Designing a minibinder against a DUF1795 domain protein

The surface that the binder covered on the DUF1795 domain-containing protein of Cyclobacterium amurskyense was a stretch of β-sheet flanked by helices, with aromatic and aliphatic side chains in the middle and charged ones around the rim. The 94-residue starting design laid its second and third helices across this surface and paired a short strand with the sheet.

Target sequence: MSLDEYYQTFVTYGGLEELSSYEKLSEGEETINGLKGKWFECKYKDRGIFVTNLIYLIPKGDKIFMLTSFSSTEKYPKYKDNFLGMIKSFEAM

Starting binder sequence: MSEVLTEEEMEKLEKLYKKFAKKLLEEVVKEYDLEEAESALIQKFNQFFNQLTGNVIPKNFSKEETIKVMRERWKLHREAAEILFDALKKLEKQ

Predicted structure:
């Protein structure tokens, strides 16, 4: 499967439909250290709390890496840049 | 952790998330003021979650196996989020 097919598989069949109050906020593509990836932001409500998530799919070699960062929706704007920094350091893993 | 997980393996991961959150909360309360402690708790827990959960899908997996891993990730994600939020509530009571 291509990166786009992994992304569509995730957003269609990955279990997102089971999340309460699910909303996709944004999506995009980014090349990090020569690796093309696809990402999206979403939120959902679980046990009374809205959670905002940044999910990144990065193909490398024979694997797809799925990096996820999250916080409560209220705190997410404060920590989003830190989450992006963690994803941009992916190659060092 | 790059394969489809059993229920027993899922429970082990949830216990590890809880142990890590408890230990991390104790450390950040002692080392940092409230704002720095919150930042450390959120960032280090997210790092631990990504390292421990096996955020890898082999490309030779079938579509069906790929979907199973993706769905298992969301189950773990929801439990991990709850654990982090409980730790943050405890931090705010300090």

All structures were computed, and every outcome came from a prediction about the interface, not from a measurement. In each round, a script made substitutions in the best binder so far, called the baseline.

Round 1 tried E35K+E38N+Q43A+T66I, which ranked far lower than the starting design. The variant could not be placed reliably on the target. In the baseline, binder E35 and E38 on the second helix formed salt bridges with target K78, and E38 also engaged target K75 and Y79. Removing both acids and setting a lysine beside these lysines was a plausible cause.

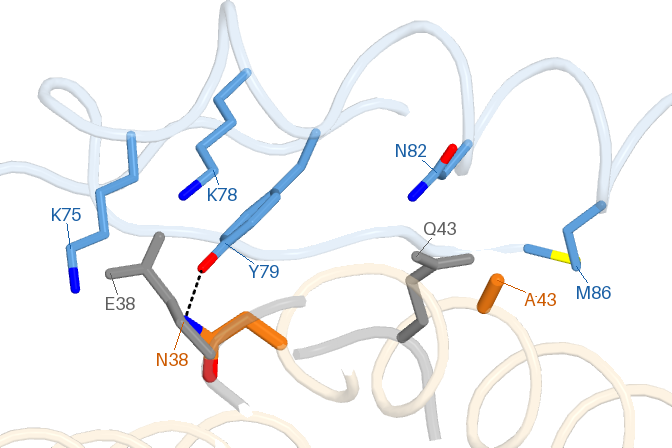
E38N+Q43A is shown near target K75, K78, Y79 and N82, with old side chains gray, new ones orange and target residues blue. Here and below, any dashes link polar atoms that lie close in one sampled model; the description keeps to bonds found in a majority of the models.

In round 2, E38M+R78K+A80E made predicted binding much weaker, again without a dependable model of the complex. Methionine could not keep the salt bridges of binder E38, and A80E put a charge near the ring of target F70. Either might have been costly, as might R78K.

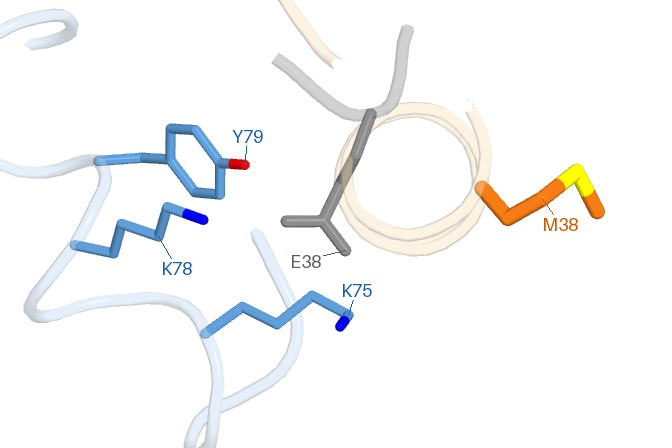
E38M is overlaid on the earlier design's pose beside target K75, K78 and Y79.

Round 3, Q43M+E92Q, left the rank about the same and was not kept. Binder M43 added target F83 to the existing contact with N82, while Q92, late in the third helix, gave up a salt bridge with target K75. Either both changes were minor or they offset each other.

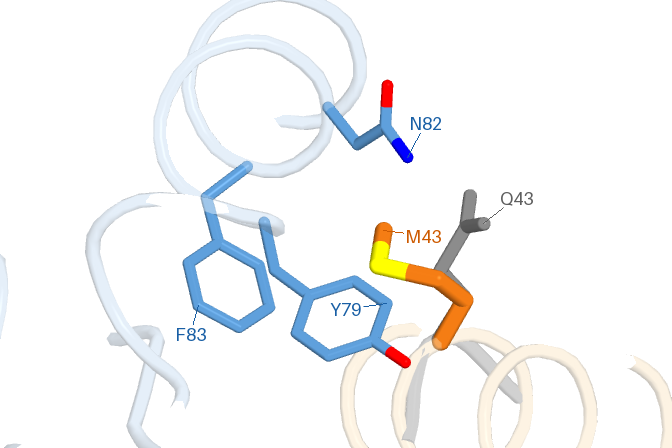
Q43M appears with target Y79, N82 and F83.

Round 4 placed R71D+W74F+H77F+R78F in the third helix, and predicted affinity decreased. Binder D71 lost the arginine's salt bridges with target E17 and E18. F74 no longer reached target L19, Y44 or I55, and F77 kept its packing but could not make the histidine's hydrogen bonds to target Y44 and N53. The lost polar contacts may have mattered, although no substitution was tested alone.

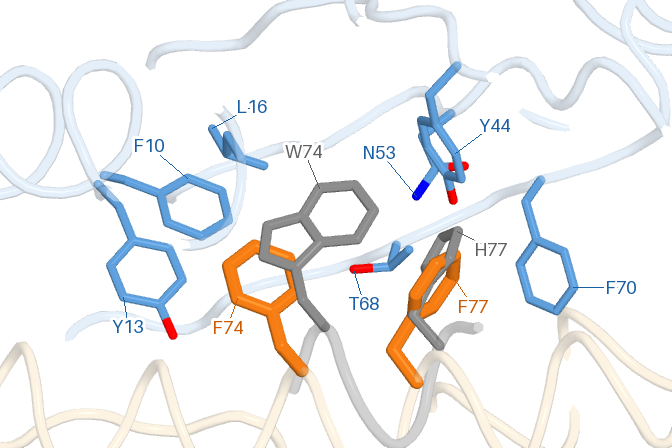
W74F+H77F is shown among target F10, Y13, L16, Y44, N53 and F70.

In round 5, K59L+R73Y+F85N ranked higher and became the baseline. Binder L59, in the loop after the strand, kept the backbone hydrogen bond with target D62 and gained contact with target Y6. On the third helix, Y73 preserved the arginine's hydrogen bond to target T68 and lay against F10, M66 and T68. Better coverage of these largely nonpolar surfaces probably outweighed the retreat at binder position 85, where asparagine touched only target I49.

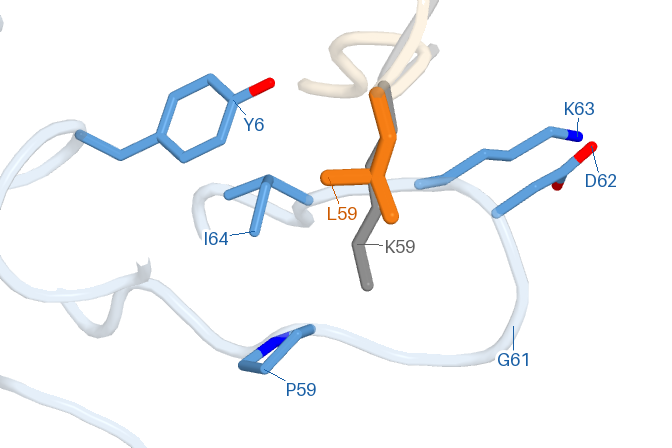
K59L is drawn with target Y6, D62, K63 and I64.

Round 6 introduced V56E+R78V, with little change in predicted affinity, so the baseline stood. On the binder strand, E56 retained the valine's contacts with target K63 and F65 and added a salt bridge to that lysine. Binder V78 met target L19 and Y44 as the arginine had. Elsewhere, binder R71 lost its bridge to target E17, perhaps cancelling any gain.

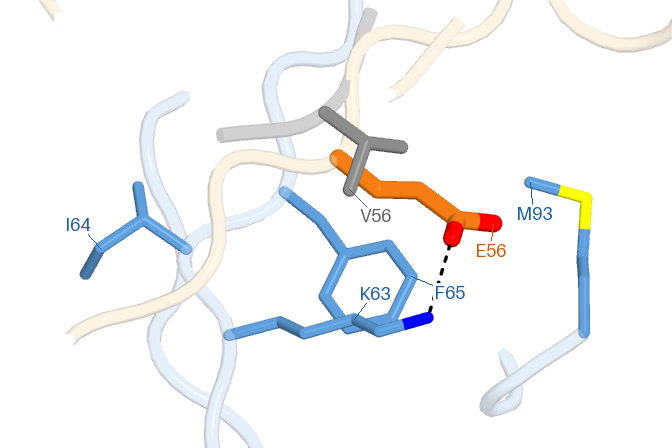
V56E is shown beside target K63, I64 and F65.

The round 7 variant, E35Y+L59V+D86F, ranked much worse. Binder Y35 only grazed target K78, where the glutamate had formed a salt bridge, and the shorter V59 no longer reached target Y6. Position 86 had no lasting contact before or after, so the other two substitutions were the likelier causes.

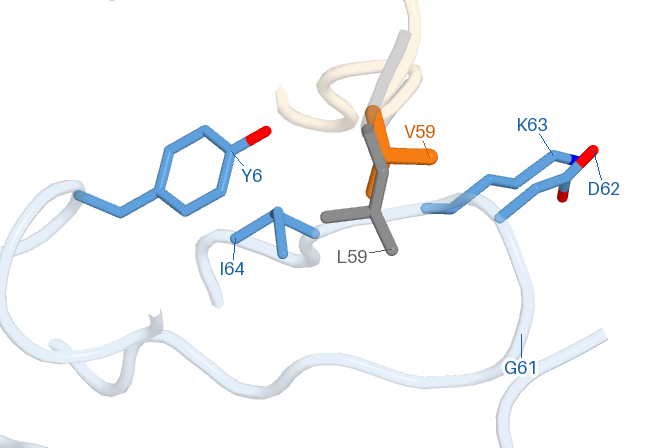
L59V appears with target Y6, D62, K63 and I64.

Round 8 tested E35S+I57T+R78I+A80E, which was predicted to destabilize the complex greatly. The bridge from binder position 35 to target K78 disappeared again. Binder T57 kept its backbone pairing with target I64 but traded packing against M66 for a hydrogen bond to Y6, possibly a poor exchange at a nonpolar site. Contacts at binder positions 78 and 80 were unchanged.

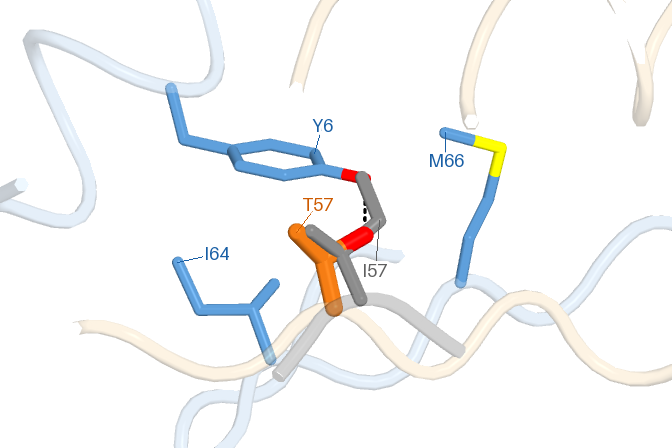
I57T is shown among target Y6, I64 and M66.

With W74N+H77T in round 9, predicted affinity increased, and both substitutions were carried forward. Binder N74 covered less of the target than tryptophan had, but it stayed against F10 and L16 and added a hydrogen bond to the backbone of target G14. T77 gave up hydrogen bonds to target Y44 and N53 and rested on T68 and F70. New hydrogen bonds also joined binder Y73 to the target M66 backbone and binder Q43 to target N82, suggesting that smaller side chains let the helices settle more favorably.

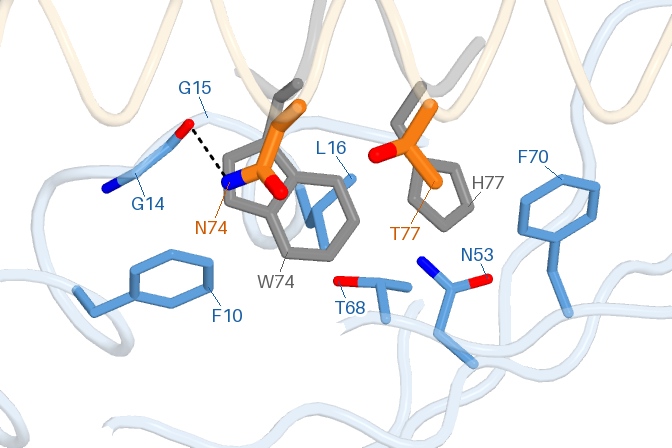
W74N+H77T is drawn with target F10, G14, L16, N53, T68 and F70.

Round 10, Q43L+Q47K, ranked about level with the new baseline and was set aside. Binder L43 exchanged its hydrogen bond to target N82 for wider packing across Y79, F83 and M86, apparently an even trade. K47, like the glutamine before it, only brushed target M86.

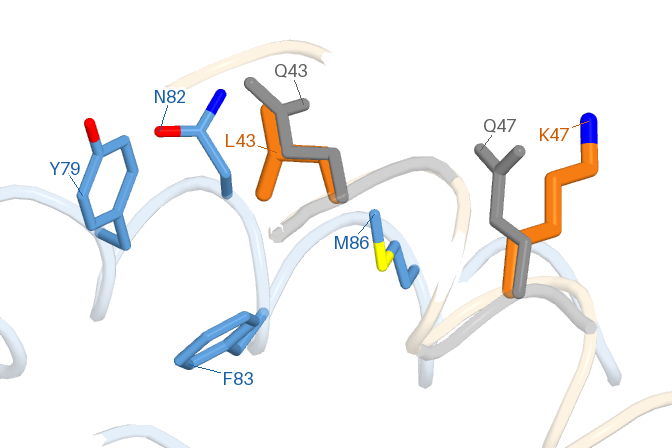
Q43L+Q47K is shown along target Y79, N82, F83 and M86.

Round 11 brought Q47W+T77F, and predicted binding was far weaker. Binder W47 packed against target M86, while F77 left target F70 and reached L16, N53 and I55. These contacts did not explain so large a drop, though the bulky rings may have disturbed the seating of the helices.

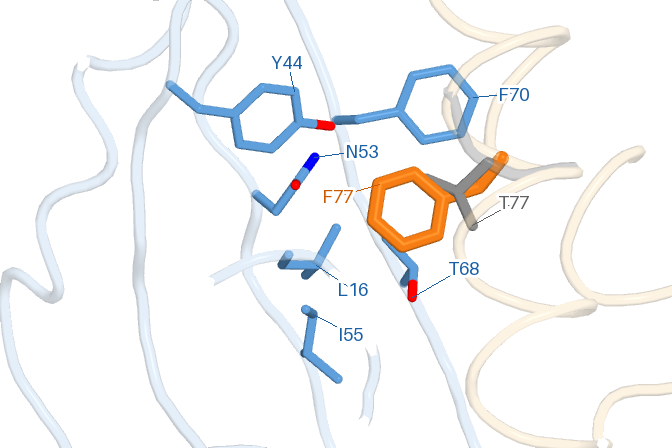
T77F appears among target L16, N53, I55, T68 and F70.

In round 12, V4I+Q47K+N50M+V56E was predicted to stabilize the complex and became the baseline. On the second helix, binder M50 replaced a hydrogen bond to the target T68 backbone with nonpolar packing against L67 and M86. K47 now also lay on target M86, E56 bridged to target K63, and I4 made no persistent contact. Because V56E and Q47K had each appeared in a neutral round, N50M was the most plausible contributor, but the combination may have been needed.

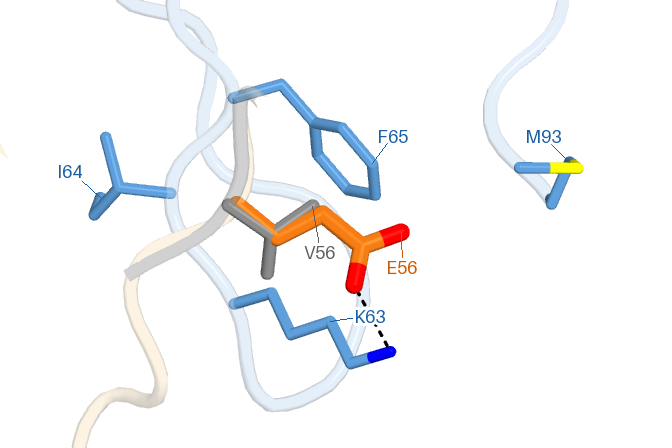
V56E is drawn next to target K63, I64, F65 and M93.

Round 13 tried E79I+E82G, which left predicted binding essentially unchanged and was not adopted. Both glutamates on the binder's third helix had formed salt bridges with target R47. Once they were gone, binder D86 paired with that arginine, which may have compensated.

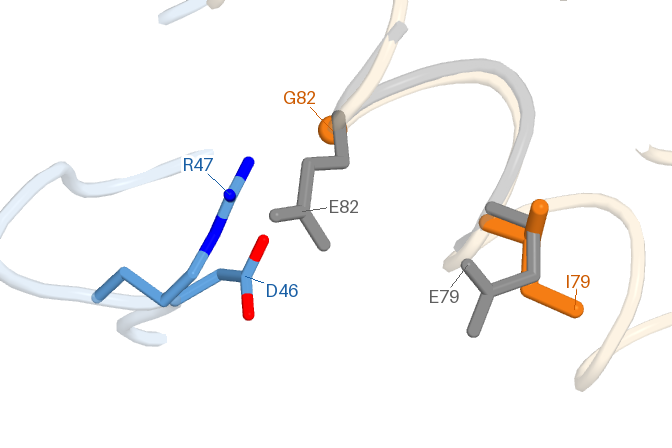
E79I+E82G is shown with target D46 and R47.

The round 14 combination, F49W+I57Q+R71M+Y73W, ranked far lower. Binder W73 lost the tyrosine's packing and hydrogen bonds at target M66 and T68, perhaps because the larger ring did not fit. Q57 also lost contact with target M66, and M71 could not bridge to target E18, whereas W49 stayed on target F70. The damage could have come from several of these losses.

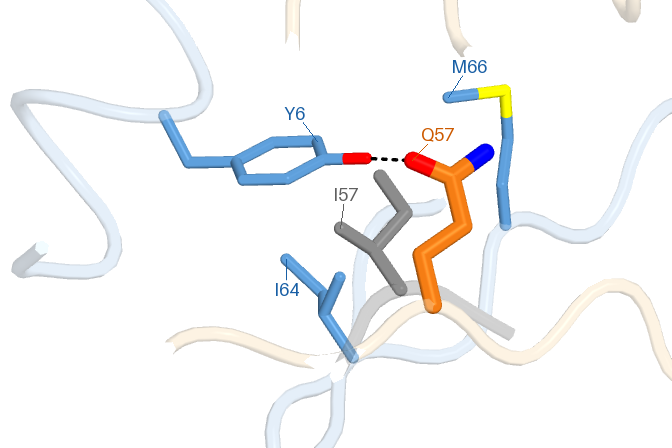
I57Q appears beside target Y6, I64 and M66.

In round 15, E35T+K63R+E92R decreased predicted affinity. Binder T35 and R92 lost the salt bridges to target K78 and K75, respectively, and the unchanged binder E38 lost part of its hold on the same patch. Binder position 63 shifted from target M1 to Y13. Poorer charge pairing with the target lysines was the simplest explanation.

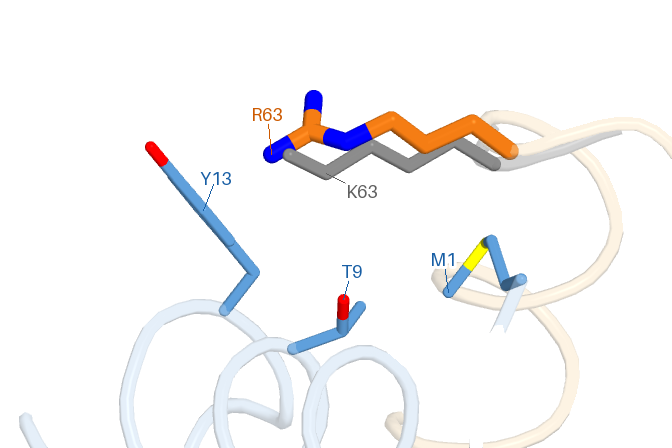
Binder K63R is shown with target M1, T9 and Y13.

Round 16 tested E35W+N55Y+I57Q+P58W, which ranked much worse. No trustworthy arrangement of the complex emerged, leaving only the old contacts as clues. Binder N55 and I57 had paired through their backbones with target M66 and I64, so changing them along with the adjacent proline may have upset the strand. The acid facing target K78 was also removed.

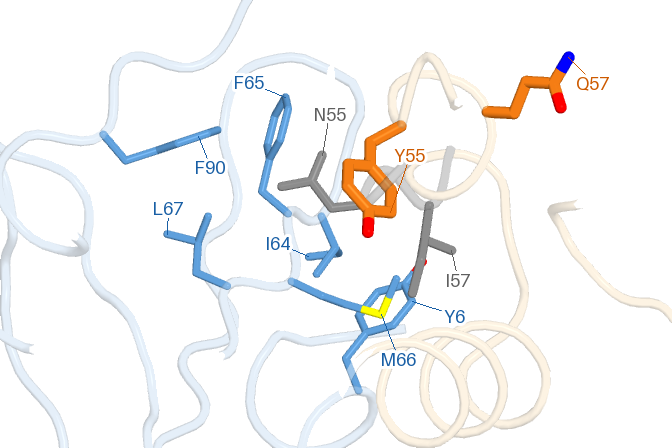
N55Y+I57Q is overlaid on the earlier design's pose near target Y6, I64, F65 and M66.

Round 17, I67V+Y73F, ranked about the same, and the baseline was retained. Binder V67 kept contact with target Y13 but not T9. F73 still lay against target M66 and T68 without the tyrosine's hydrogen bonds, suggesting that the fit of the ring mattered more than its hydroxyl.

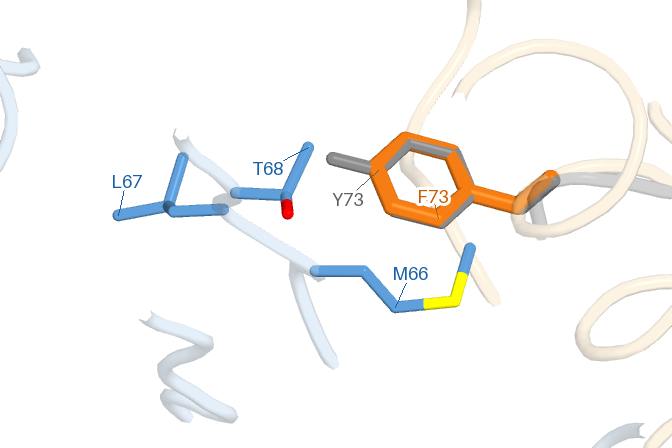
Y73F is drawn with target M66, L67 and T68.

The best design was therefore the round 12 variant, which ranked far higher than the start and carried V4I+Q47K+N50M+V56E+K59L+R73Y+W74N+H77T+F85N.

Final binder sequence: MSEILTEEEMEKLEKLYKKFAKKLLEEVVKEYDLEEAESALIQKFNKFFMQLTGNEIPLNFSKEETIKVMREYNKLTREAAEILNDALKKLEKQ

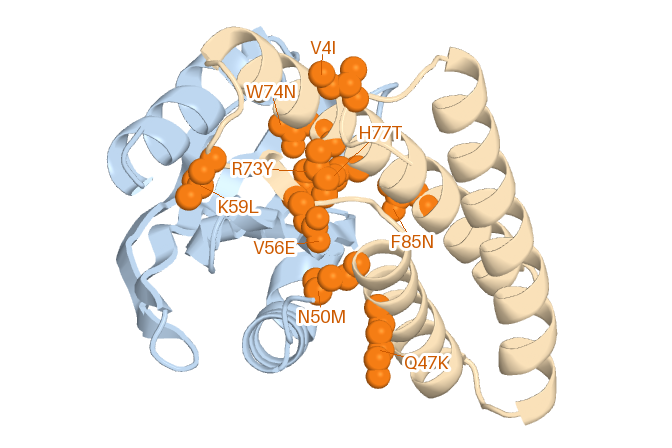
The final complex is shown with the target pale blue, the binder pale orange and side chains that differ from the start as orange spheres.

Since substitutions always came in groups, the preferences of single positions remained inferences. At the rim, the predictions favored glutamates at binder positions 35 and 38, facing the patch formed by target K75 and K78. Every variant that replaced either ranked lower, whereas the acids at binder positions 79 and 82 could be spared. Along the sheet, they favored backbone pairing through binder positions 55 to 59, with isoleucine at 57 against target M66 and leucine at 59 reaching target Y6.

In the middle, the predictions favored methionine at binder position 50 against target L67 and M86, tyrosine or phenylalanine at 73 over target M66 and T68, and small polar residues at 74 and 77. Binder I42, F45, N46 and M70 covered target aromatic rings but were never varied. The choices to avoid, each seen only in variants with weaker predicted binding, were loss of the acid at binder position 35 or 38, a polar side chain at 57, tryptophan at 73, phenylalanine at 77 and glutamate at 80.